# Fitting a minibinder to a Shewanella DUF6985 protein

The surface we examined lay on a DUF6985 domain-containing protein from Shewanella. Loops, strands and a short stretch of helix formed a patch in which hydrophobic side chains, including the target's final tryptophan, sat alongside acidic residues and arginines. A minibinder of 63 residues covered it with three helices and their connecting loops. Every structure and binding outcome here was a computational prediction, and none came from an assay.

The target sequence: MIHIFEQLTFRGFGWRTLMFSELMAAEVQLIVEGSADKPPQDWQRRTLDKFISLQRRLEIPVYRAIHAYYLDTIKERQVVEPIDIEQLKQQLTPTGIIINDLSEDDEEIGLLFECRWDPEHGLGVRLARWQIDEVGGQDICW

The starting binder: SKEEKLKYLEENREYVLALYEIWRKGGGFPVKSSSLFFKILVNMPEKKFEYFKKELEKVIKKQ

The two are predicted to dock like this:
Amino acid sequence: MIHIFEQLTFRGFGWRTLMFSELMAAEVQLIVEGSADKPPQDWQRRTLDKFISLQRRLEIPVYRAIHAYYLDTIKERQVVEPIDIEQLKQQLTPTGIIINDLSEDDEEIGLLFECRWDPEHGLGVRLARWQIDEVGGQDICW
Amino acid sequence: SKEEKLKYLEENREYVLALYEIWRKGGGFPVKSSSLFFKILVNMPEKKFEYFKKELEKVIKKQ
């Protein structure tokens, strides 16, 4: 089997290819941060391999964290009937996974979504050491 | 600082937008709006922003 890192090509703001994510239940862009002269590093590959092995266990915590963020957001709007997690998933479109190039020790993963309630900025989930570090706009993942 | 990044980005706005469009046309770029692209640039770590400036300077010099 050819490892997905072998299929990465540099396209502007990072090394990219398509991959299927079991956590997100979708085909998304894998973005491995780097430059044309700084190809994907072995530790970034190890971070991805760990994510792949752990992602099924992360699904529930991730979507619960997104739902908590949603509830916090609508609290200020006084929405009468907030949606549940399964309805929330229908408002999200997974688009990407980011592996940073700054710190191996943090084991950071960014999860990118388009979302209906903020189509301009989307939604991002930053994982650090396999825990949810932040949920916010996609910008938190870069 | 964020203030310095904002000033740089505004001074070079048309070049930044041109680079964004080049990357969008190349396919597979997940950033779907220029507004989000600017927010990413402002909020990214300084080390990454310095790399972006080097890439932008290449675009400017080709003019």

Each candidate was made from the best design so far and compared with it.

## The middle helix and the approach to the first loop

We began with L36R, in the binder's second helix, where leucine rested against target H121 and Q138. Our model suggested that the substitution hindered recognition of the target, and it was dropped. No reliable bound arrangement emerged, so we could only infer that a long, charged side chain suited this spot poorly.

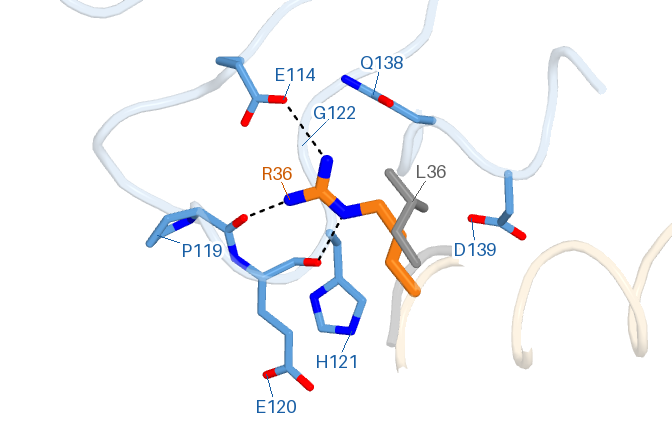
Binder L36R, with the old side chain gray, the new one orange, and target residues including E120, H121 and Q138 blue. Each close-up shows one of several predicted models, with close polar atoms joined by dashes; the description keeps to bonds found in a majority of the models.

Next came G27Y, at the end of the first helix, where the glycine backbone hydrogen-bonded to target R16. Modeling suggested that the binder gained affinity, and the tyrosine was carried forward. It lay against target R11, probably supplying contact surface that glycine lacked. Nearby, binder G28 switched its backbone bond from target R16 to Q29, and binder F29 reached target W142.

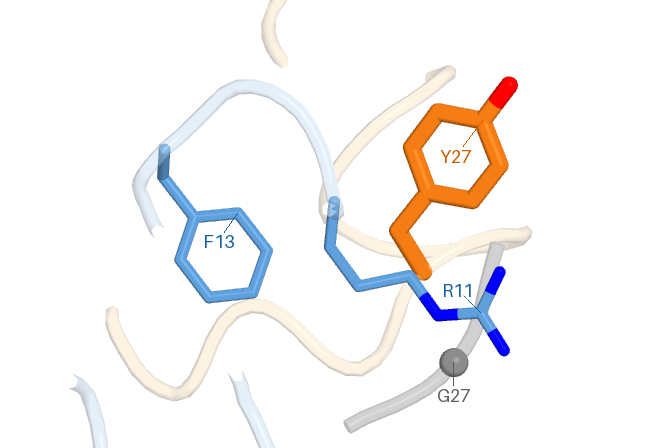
Binder G27Y beside target R11 and F13.

Y27N and P30R together replaced that tyrosine on target R11 and a first-loop proline nestled against target F13, I31 and W142. The bottom line was poorer predicted binding. The binder shifted: its N27 found no lasting partner, its R30 met target Q29, and its F29 and V31 left target W142. Lost hydrophobic packing was a plausible cause, though neither substitution could be blamed alone.

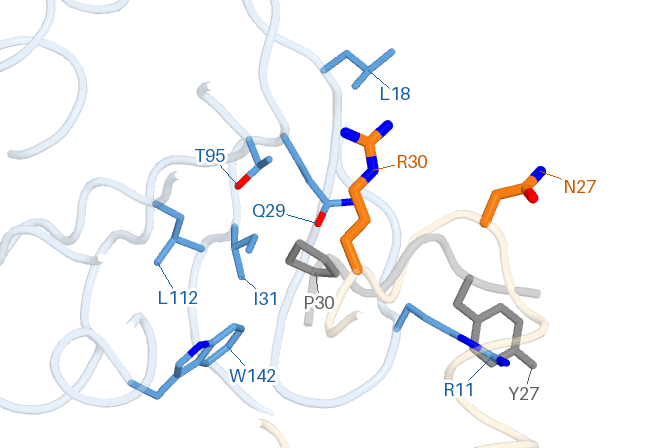
Binder Y27N and P30R, with target R11, Q29, I31 and W142.

L36I exchanged the leucine against target H121 and Q138 for its isomer. Our model suggested that this severely hindered recognition, and the binder could not be placed with confidence. Isoleucine is similarly hydrophobic but branches closer to the backbone, so shape apparently mattered here.

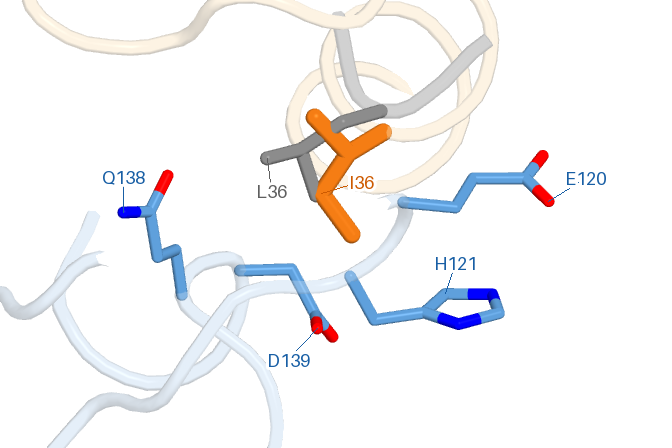
Binder L36I among target E120, H121, Q138 and D139.

## Around target L102, D139 and W142

K47S shortened a third-helix lysine that leaned on target L102. In the modeling, the binder lost affinity. Serine only grazed L102, which suggested that the lysine's long hydrocarbon stem had provided useful packing.

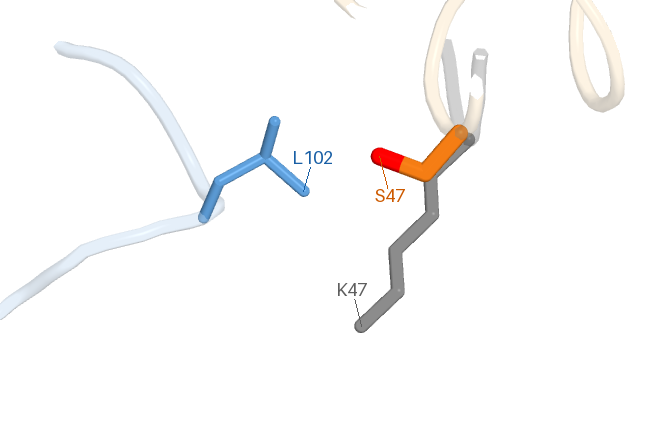
Binder K47S next to target L102.

Target L102 also touched the proline in the binder's second loop, which the next candidate changed through P45V. The bottom line was much poorer predicted binding. There was no dependable complex to inspect, but proline restricts the backbone and may have held the turn into the third helix.

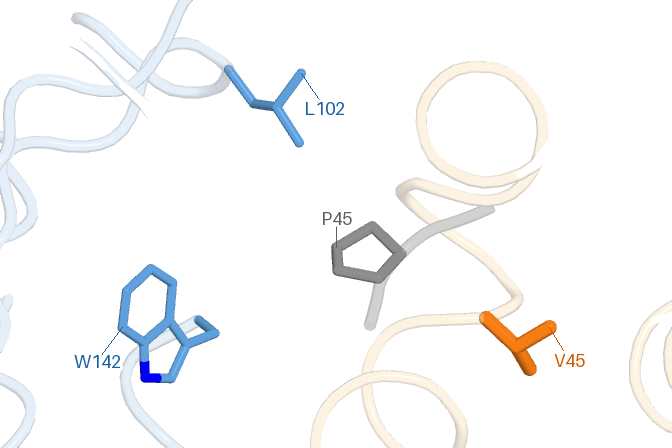
Binder P45V, laid onto the earlier design's pose, with target L102 and W142.

W23S and I40L came together. The first-helix tryptophan had covered target G12 and F13, and the second-helix isoleucine had met target D139 and W142. Our model suggested that the pair greatly hindered recognition, leaving the binding geometry uncertain. Removing the large ring, reshaping the isoleucine, or both could have been responsible.

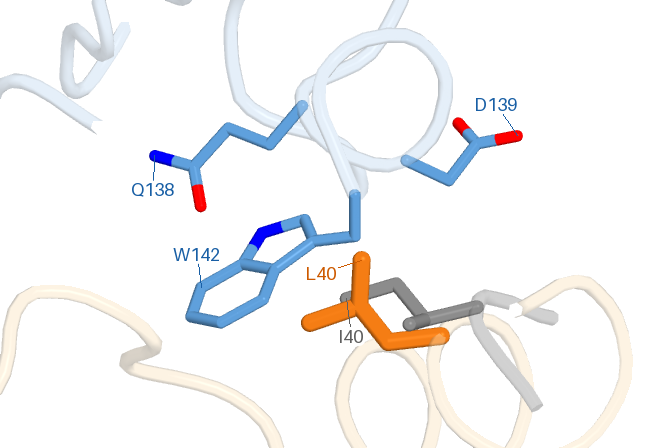
Binder I40L with target Q138, D139 and W142.

K39R altered a second-helix lysine that touched target H121 and formed a salt bridge with target D139. Modeling suggested that affinity fell. Arginine still touched both but bridged to target E120 instead, while binder K32 lost its bridge to target E114. The same charge had apparently been steered into less useful pairings.

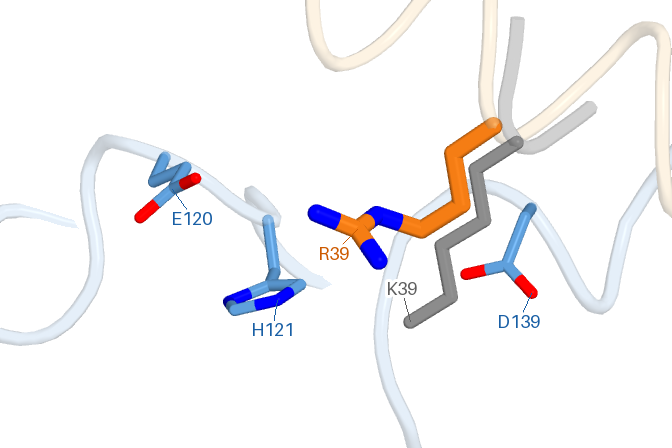
Binder K39R with target E120, H121 and D139.

P30W put tryptophan in place of the proline against target F13, I31 and W142. The prediction came down to far poorer binding, without a trustworthy placement. This hydrophobic site probably needed proline's compactness or its hold on the loop.

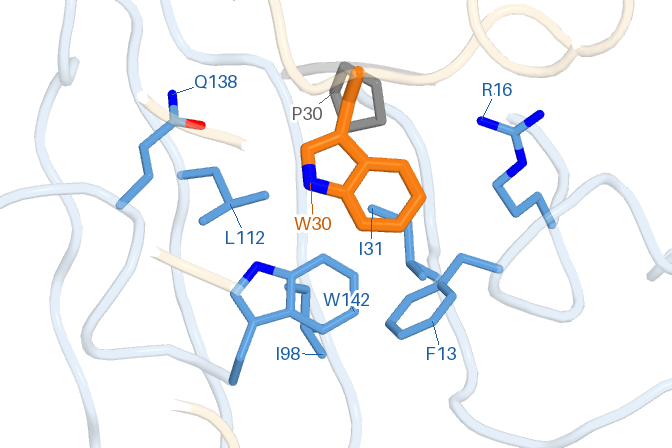
Binder P30W amid target F13, I31, L112 and W142.

## The acidic patches and their neighbors

The best design so far still carried only G27Y when K32Q and K39T were introduced. The first-loop lysine had formed a salt bridge with target E114, while the helical one had bridged to target D139 and touched H121. Our model suggested that the pair enhanced recognition, and both were kept.

Binder Q32 stayed against target E114 and hydrogen-bonded to target Q138 and the P119 backbone. Binder T39 rested on target D139, and binder R24 took up a bridge to target E114. The new bonds may have outweighed the lost ones, but neither substitution was tested alone.

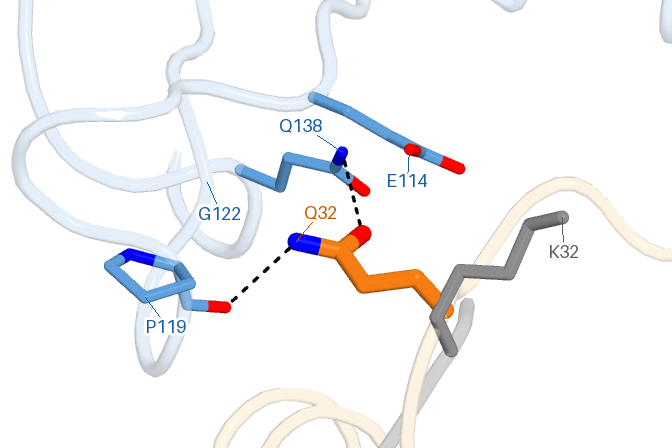
Binder K32Q with target E114, P119, G122 and Q138.

K48H changed a third-helix lysine that touched target E33, L102 and W142, pairing with the charge of E33 and bonding to the W142 backbone. Modeling suggested a gain in affinity, so histidine was carried forward. It preserved the backbone bond and hydrogen-bonded to target E33 and D101, while binder K47 also engaged D101. A compact ring with two nitrogens seemed well suited to linking these acidic neighbors.

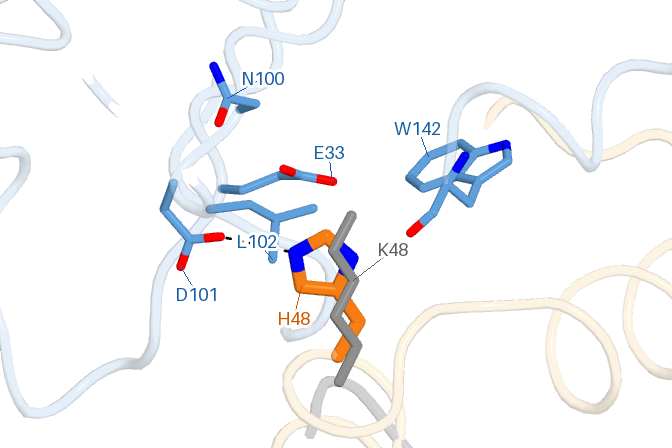
Binder K48H with target E33, D101, L102 and W142.

M44W enlarged a second-loop methionine lying against target W142. The bottom line was weaker predicted binding. Tryptophan kept that contact and bonded to the W142 backbone, but binder H48 lost its own bond there, and binder N43 lost its bond to target D139. The bulky ring probably disturbed its neighbors.

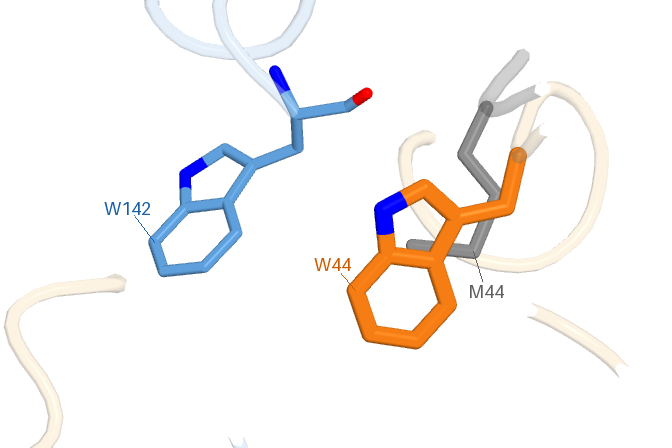
Binder M44W beside target W142.

L36H placed a polar ring where leucine met target H121 and Q138. Our model suggested that this sharply hindered recognition, and it offered no credible docking arrangement. Taken with arginine and isoleucine, the result pointed to a need for leucine's particular nonpolar shape.

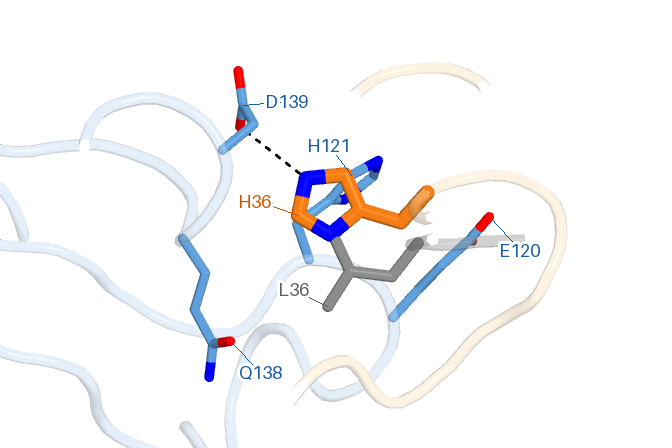
Binder L36H near target E120, H121, Q138 and D139.

## The first loop, its flank and the third helix

Y27W and I40F enlarged both the tyrosine on target R11 and the isoleucine on target D139 and W142. Modeling suggested a large loss of affinity, with no convincing bound structure. Crowding was plausible at either site, though their effects could not be separated.

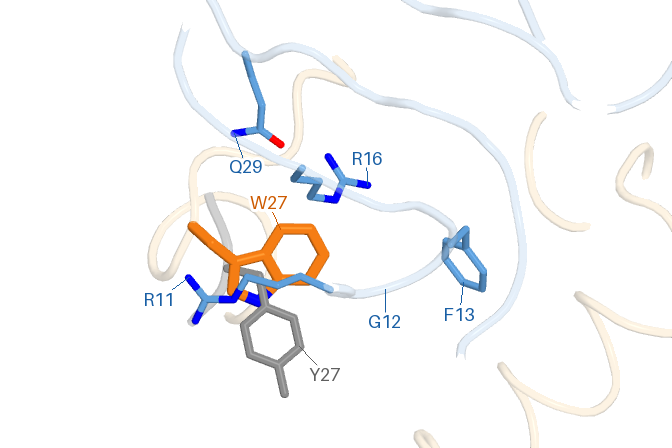
Binder Y27W with target R11, F13 and R16.

Y27E and H48K replaced the tyrosine on target R11 and the histidine bonded to target E33 and D101. The upshot was much poorer predicted binding, even though glutamate formed salt bridges with target R11 and R16. Lysine recovered its bridge to target E33 but lacked the bond to D101, and binder G28 lost its bond to target Q29. Undoing K48H likely explained some of the decline, and removing the aromatic ring may have added to it.

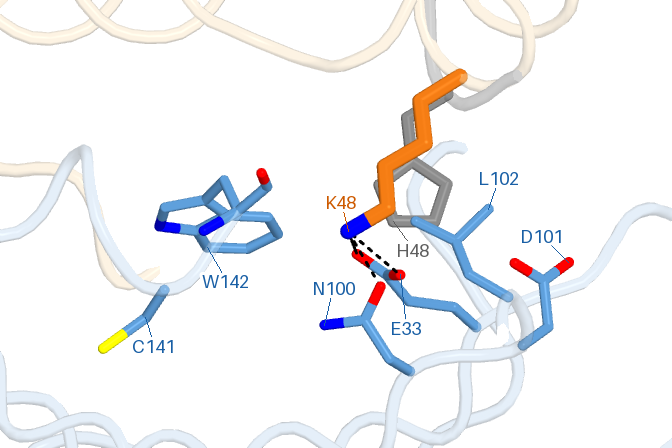
Binder H48K with target E33, D101, L102 and W142.

Q32W replaced the glutamine that touched target E114 and bonded to target P119 and Q138. Our model suggested that recognition was essentially unaffected, and glutamine stayed. Tryptophan retained the P119 backbone bond and lay across target E114, P119 and G122, perhaps making up in packing for the missing bond to Q138.

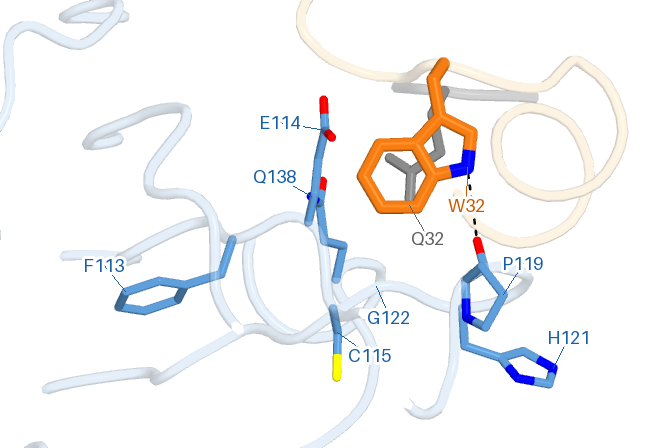
Binder Q32W with target E114, P119, G122 and Q138.

F29W expanded the first-loop phenylalanine that contacted target F13 and W142. In the modeling, the binder lost a great deal of affinity. Tryptophan held both contacts and added target R16, but binder P30 came away from target W142. The larger ring may have unseated the loop, although the contacts hardly explained so large a loss.

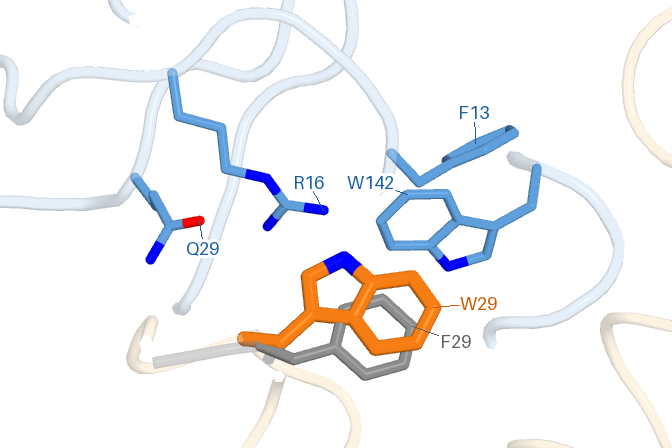
Binder F29W with target F13, R16, Q29 and W142.

## The whole interface

The best design overall carried G27Y, K32Q, K39T and K48H. It was predicted to bind far better than the starting binder, with a confidently modeled interface.

Its sequence: SKEEKLKYLEENREYVLALYEIWRKGYGFPVQSSSLFFTILVNMPEKHFEYFKKELEKVIKKQ

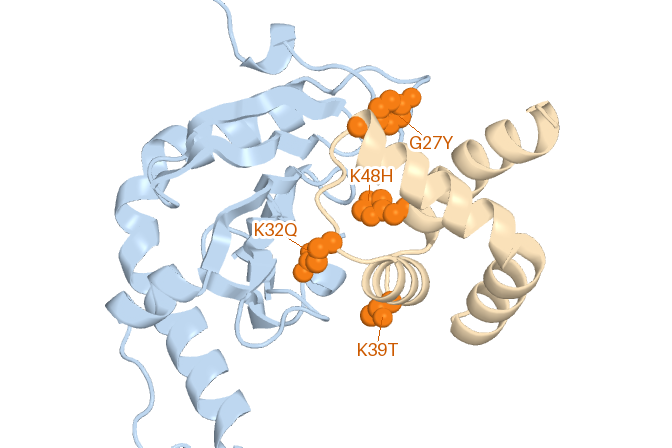
The final complex, with the target pale blue, the binder pale orange and the side chains changed from the start as orange spheres.

What, then, did this target want? The predictions favored a closely fitted hydrophobic center, with binder F29, P30, V31, I40 and M44 gathered on target W142. They also favored leucine at binder position 36, against target H121 and Q138, and prolines at binder positions 30 and 45. Alongside, binder Y27 covered target R11 and binder W23 covered target G12 and F13, although W23, like I40, was never changed alone.

Along the acidic patches, the predictions favored well-placed hydrogen bonds: histidine at binder position 48 for target E33 and D101, supported by the long side chain of binder K47, and glutamine at binder position 32 together with threonine at 39. Position 32 also had room for tryptophan.

They argued against tryptophan at binder positions 29, 30 and 44, and against assuming that swaps such as L36I or K39R were harmless. New salt bridges did not guarantee better predicted binding, and an added contact had to be weighed against what the neighboring residues lost.